A methionine on one of the target's helices was the landmark of this site, surrounded in the starting model by a leucine, an isoleucine and a phenylalanine from the binder. The target was dynein light chain roadblock-type 1 from Entomobryomorpha. The binder, a 66-residue minibinder, paired its last strand with a target strand beside that helix, with charged residues meeting at both ends.

Target sequence: MSEKEHKNSGPRIEDLMVVEKVESIIDRISGHKNVEGVIVCDKEGAAIQTTMDNTNTVMYAEGIRNAVIMGTSMVRDCDPTNDLLYIRIGSKKLEMLAHSDPDYLAIVIQSRIKAAKKEVEQNAI

Starting binder: MLRIRAGRARDLVVELAVDDDSDRTYRLENGELSIPMPKDVKSLRIRIYPKDGDPDDYIEFYARRR

All structures and effects here were predicted by a model, and none was tested experimentally. Each variant was built on the current lead, meaning the best design up to that point.

The first swap was Tyr58 to Phe, in the binder's pairing strand. The tyrosine lay against target Arg88, Ile89 and Gly90 and hydrogen-bonded to Glu95. The substitution was predicted to be neutral for affinity, so the starting design stayed. Phenylalanine kept the backbone bond to Gly90 but lost the Glu95 and Ile89 contacts, and binder Arg47 came near the like-charged Arg88. The hydroxyl apparently added little.

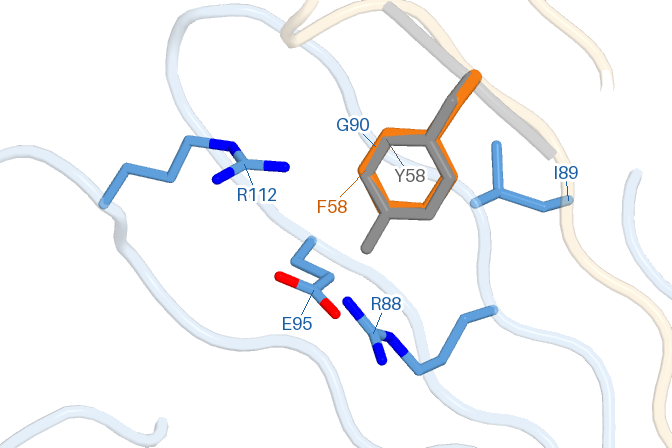
Tyr58 to Phe near target Arg88, Gly90 and Glu95, with the old side chain gray, the new one orange and target residues blue. Dashes in these pictures mark polar contacts in a single prediction; some don't hold up in repeat predictions, and the text doesn't count them.

Binder Arg65 to Ala changed a residue that formed a salt bridge with target Asp79 and a backbone hydrogen bond with Asn82. Checked in silico, it looked like a major downgrade and was dropped. The binder could no longer be placed reliably on the target. A methyl group cannot replace a long, positive side chain, which may have anchored this end of the strand.

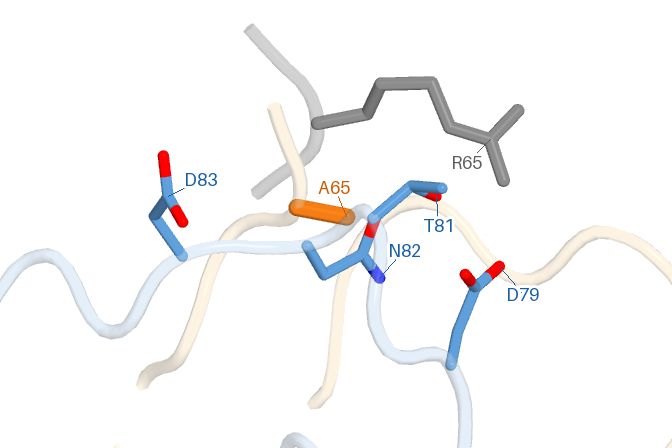
Arg65 to Ala, laid onto the earlier design's pose, near target Asp79 and Asn82.

Binder Phe61 to His altered the ring nestled among target Met70, Gly71, Met74, Leu84 and Ile87. The swap appeared highly detrimental to predicted binding and was not kept. No dependable complex emerged, plausibly because histidine's polar nitrogens would find few partners in this greasy hollow between helix and strand.

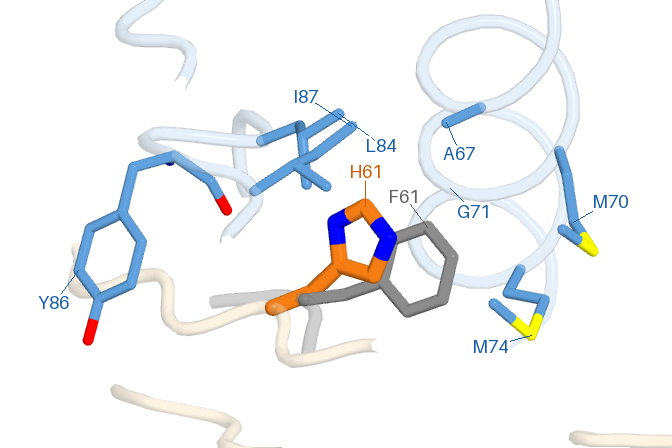
Phe61 to His, overlaid on the earlier pose, among target Met70, Met74, Leu84 and Ile87.

Binder Phe61 to Ser changed the occupant of that same hollow. This variant was computed to bind far less strongly than the current lead and was discarded. Its placement was also uncertain. Serine is small and polar, so it would probably leave most of the nonpolar surface uncovered.

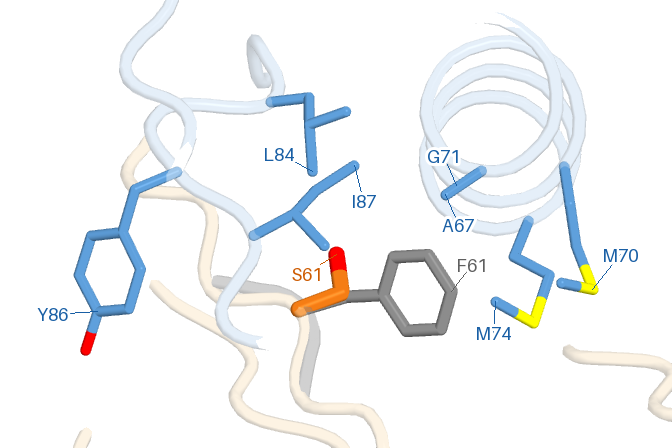
Phe61 to Ser, overlaid on the earlier pose, near target Gly71, Met74 and Leu84.

Binder Phe61 to Met came with Arg64 to His, at a position whose backbone paired with target Asp83. The substitutions sharply reduced predicted affinity, and neither was retained. There was no trustworthy pose to inspect. A flexible methionine may replace a flat ring poorly despite being hydrophobic, but the swap at 64 could also have been responsible.

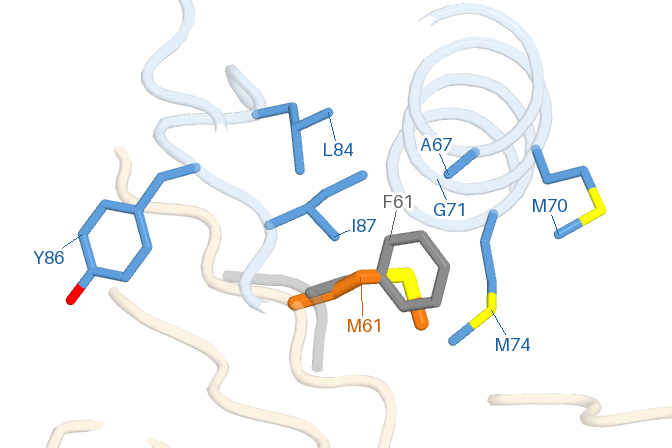
Phe61 to Met among target Met70, Met74, Leu84 and Ile87.

Binder Phe61 to Val was combined with Tyr62 to Ser. Tyr62 had rested against target Leu85 and Tyr86 and paired with their backbone. In silico this looked like a downgrade, leaving the lead unchanged. The model settled on no convincing arrangement. Removing neighboring aromatic rings probably cost packing on both faces of the strand, though their shares could not be separated.

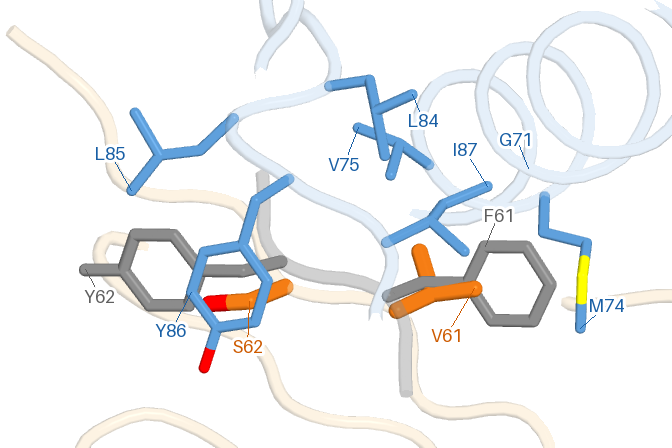
Phe61 to Val and Tyr62 to Ser beside target Met74, Leu84, Leu85 and Tyr86.

Binder Arg65 to Lys revisited the partner of target Asp79 and Asn82. It appeared beneficial to modelled binding and became the current lead. Lysine preserved the salt bridge and the backbone bond while adding a hydrogen bond to target Thr81. Taken with the alanine result, this suggested that the site suited a long, positive side chain, with lysine's compact tip fitting the polar loop better.

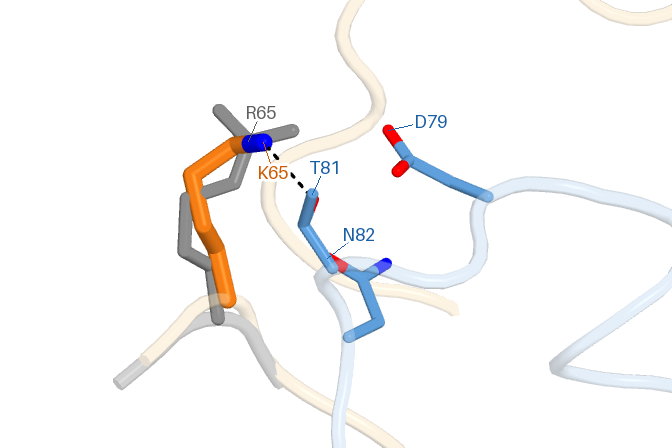
Arg65 to Lys beside target Asp79, Thr81 and Asn82.

Tyr58 to Phe was then tried on the Lys65 binder, where the tyrosine touched target Arg88, Gly90 and Glu95. The variant was predicted to bind about as strongly as the current lead and was not adopted. The Glu95 bond vanished and binder Arg47 again approached Arg88, but the ring packing survived, which was probably what mattered.

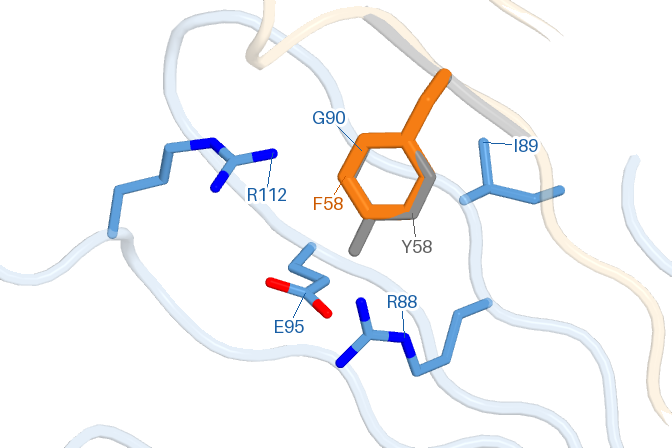
Tyr58 to Phe near target Arg88, Gly90 and Glu95.

Met1 to Ile and Asp40 to Gly changed two binder loop residues. Met1 grazed target Asp77, while Asp40 sat near the similarly negative Asp79. Together the swaps reduced computed affinity and were set aside. Ile1 brushed Asp77 and Cys78, Gly40 hardly reached Asp79, and binder Lys65 lost its backbone bond to target Asn82. Any relief from charge repulsion may have been outweighed by a looser loop, although the isoleucine could not be ruled out.

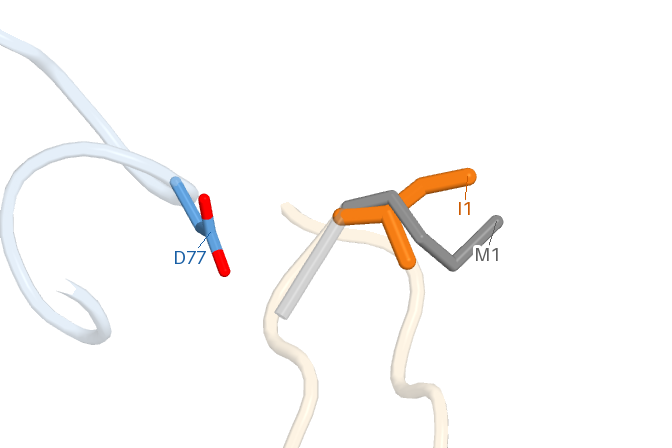
Met1 to Ile beside target Asp77.

Next came binder Asp56 to Leu with Tyr58 to Glu. Asp56 had a salt bridge and a backbone hydrogen bond with target Arg112, and Tyr58 covered Arg88 and Gly90. The computed result looked like a severe downgrade, so both were dropped. Leu56 still touched Arg112 but without those polar bonds, and Glu58 formed a salt bridge with Arg88. Farther away, binder Val41 and Arg64 lost backbone bonds to the target. The new charge pair apparently could not make up for the combined losses.

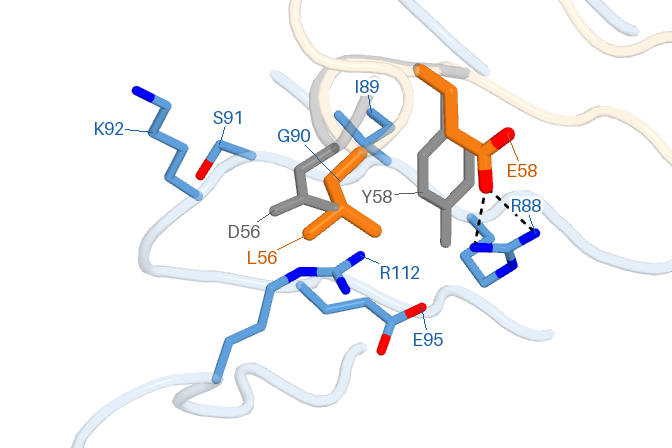
Asp56 to Leu and Tyr58 to Glu near target Arg88, Ser91 and Arg112.

Binder Met37 to His, at a loop residue leaning on target Cys78, was paired with Tyr58 to Thr, beside target Arg88. The pair appeared strongly detrimental to predicted binding and was rejected. His37 made no lasting contact, Thr58 kept only the backbone bond to Gly90, and binder Leu2 came off target Met74. Lost packing in separate regions probably outweighed the contacts gained at target Tyr86 and Asn82.

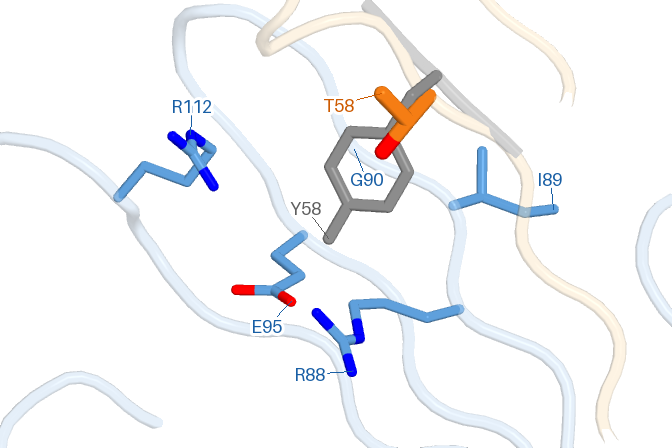
Tyr58 to Thr near target Arg88, Gly90 and Glu95.

Another variant combined binder Leu44 to Trp and Glu60 to Phe. Leu44 touched target Cys78 from a neighboring strand, while Glu60 hydrogen-bonded to target Tyr86 and formed a salt bridge with Arg88. It was modelled to bind much less strongly than the current lead and went no further. Trp44 shifted onto target Met74 and Val75, Phe60 traded its position's polar side-chain bonds for packing, and binder Val41 lost its backbone bonds to Asp79 and Asn82. Crowding at the helix, the missing charge pair, or both could explain it.

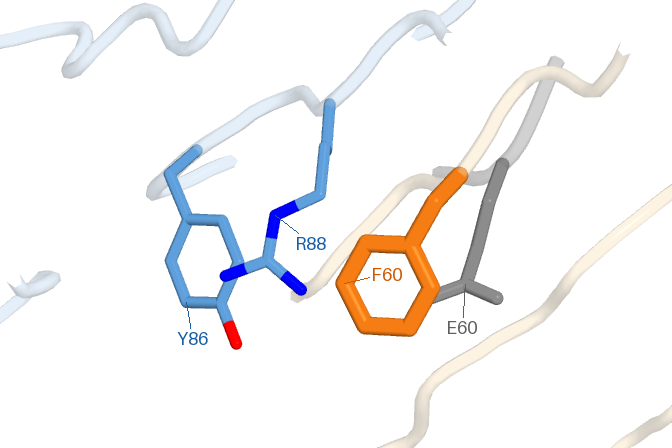
Glu60 to Phe beside target Tyr86 and Arg88.

Binder Ile59 to Leu came with Arg66 to Met. Ile59 contacted target Ile87 and Ile89, and the terminal Arg66 had a backbone bond to Thr81 and a salt bridge with Asp83. The substitutions lowered expected affinity and were not carried forward. Leu59 retained only Ile89, and Met66 had no stable hold on the target. Isoleucine generally suits strands better than leucine, but the released tail may have mattered as much.

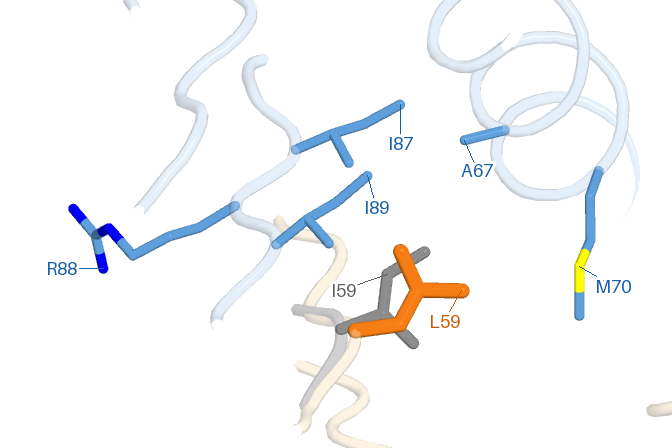
Ile59 to Leu near target Met70, Ile87 and Ile89.

Arg5 to Pro changed a residue in the binder's first strand that had no consistent target contact. Checked in silico, it looked like a wash, so Arg5 stayed. Proline settled against target Met70 and Met74. That extra packing may have been offset by proline's poor fit in a strand, though the contacts alone did not explain the tie.

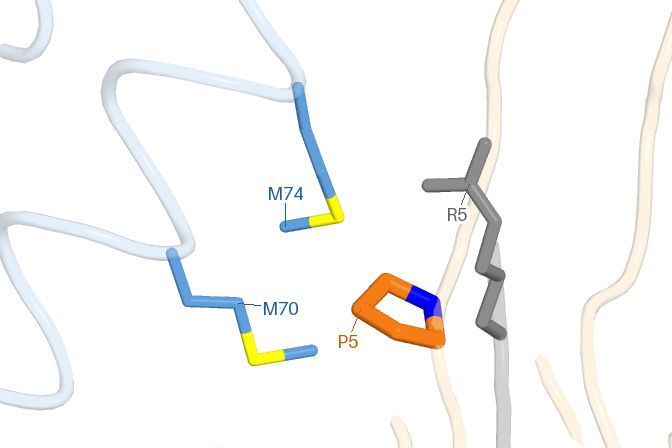
Arg5 to Pro beside target Met70 and Met74.

Binder Ser34 to Leu and Ala63 to Gly were tried together. Ser34 did not engage the target, while Ala63 pressed against Val75 on its helix. The pair appeared beneficial to computed binding, and both joined Lys65 in the current lead. Leu34 still made no steady contact, and Gly63 only skimmed target Val75, Asp83, Leu84 and Leu85. Binder Leu44 now reached Val75, while Arg66 lost its salt bridge with Asp83. Removing the methyl may have let the helix settle closer, but an indirect effect of Leu34 was also possible.

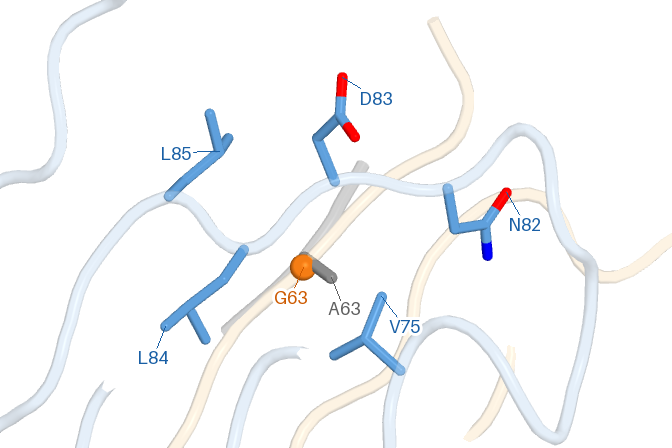
Ala63 to Gly near target Val75, Asp83 and Leu84.

Binder Leu44 to Val shortened the side chain now lying against target Val75 and Cys78. The variant was predicted to bind more strongly than the current lead and replaced it. Valine kept both contacts, binder Met1 gained a backbone bond to target Asp77, and binder Val41 both touched and hydrogen-bonded to Asp79. A compact, strand-friendly residue probably let the nearby loops close in, consistent with the poor showing of the variant containing Trp44.

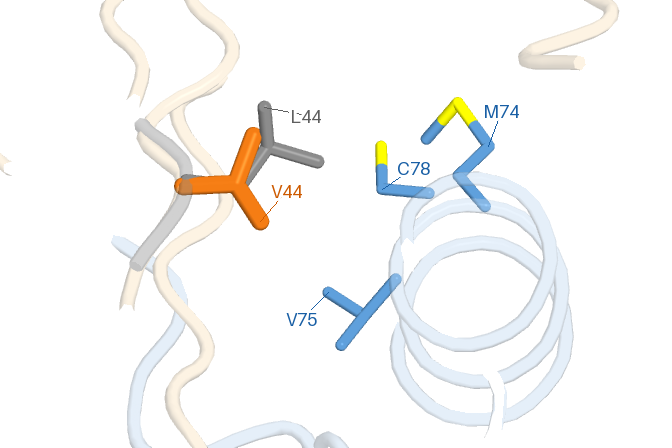
Leu44 to Val beside target Met74, Val75 and Cys78.

Binder Val18 to Leu was paired with Tyr58 to Phe. Val18 had no regular target partner, and Tyr58 lay along target Arg88, Ile89 and Gly90 while bonding to Glu95. The swaps appeared inconsequential for predicted binding, and neither was kept. Leu18 remained uninvolved, while Phe58 preserved everything except the Glu95 bond, with binder Arg47 again near Arg88. As before, the ring seemed sufficient.

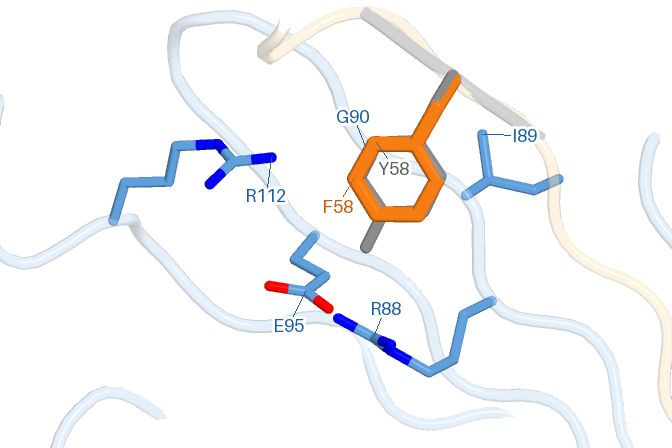
Tyr58 to Phe alongside target Arg88, Ile89, Gly90 and Glu95.

Asp57 to Glu lengthened a binder loop residue that only brushed target Gly90, Ser91 and Lys92. The substitution was neutral for predicted affinity, so the lead stood. Glutamate made glancing contact with Gly90 and Ser91 alone. Keeping the same charge at such a peripheral position presumably changed little.

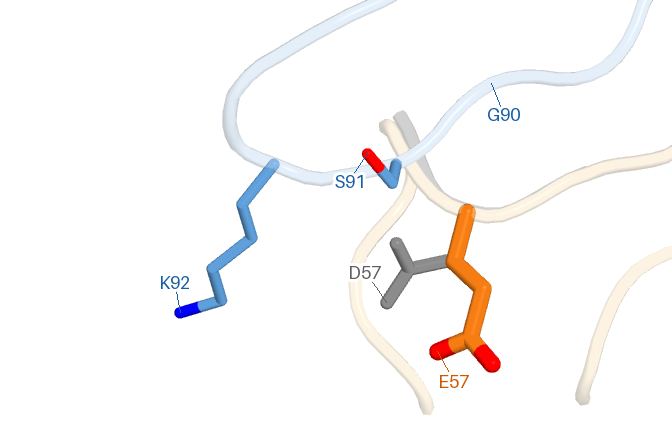
Asp57 to Glu near target Gly90, Ser91 and Lys92.

The best design overall carried Ser34 to Leu, Leu44 to Val, Ala63 to Gly and Arg65 to Lys. It was predicted to bind far better than the start, with a confidently modelled interface.

Final binder: MLRIRAGRARDLVVELAVDDDSDRTYRLENGELLIPMPKDVKSVRIRIYPKDGDPDDYIEFYGRKR

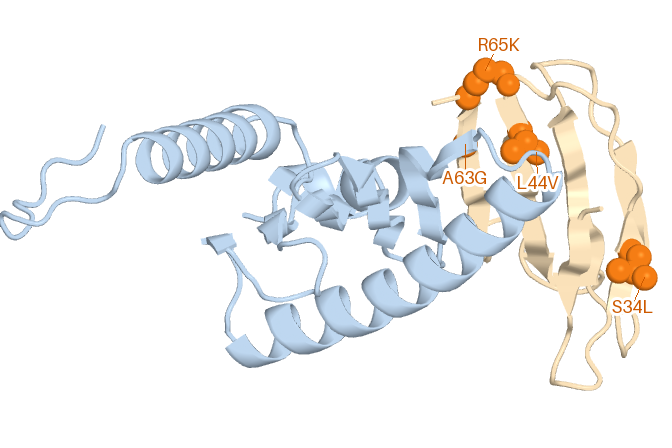
The final complex, with the target pale blue, the binder pale orange and side chains that differ from the start as orange spheres.

For this target, the predictions favored a binder strand, here positions 58 to 64, paired backbone to backbone with target Asp83 through Gly90. At its center they favored Phe61 beside target Met74, Leu84 and Ile87, since every variant replacing it fared worse, though only histidine and serine were tried alone. Position 58 did best with an aromatic ring, either tyrosine or phenylalanine. Binder Ile59, Glu60 and Tyr62, along with Asp56 facing target Arg112, also seemed worth keeping, on evidence from paired swaps only.

Against the target helix, the favored surface was hydrophobic, with binder Leu2, Ile4 and Met37 and a compact valine at 44. Glycine at 63 was favored in company with Leu34. Near target Asp79 and Thr81, binder position 65 did best as lysine, whose Thr81 hydrogen bond persisted in the final model although its salt bridge did not. The predictions argued against polar residues at 61 and truncation at 65, and more tentatively against bulk at 44 or losing the ring at 58.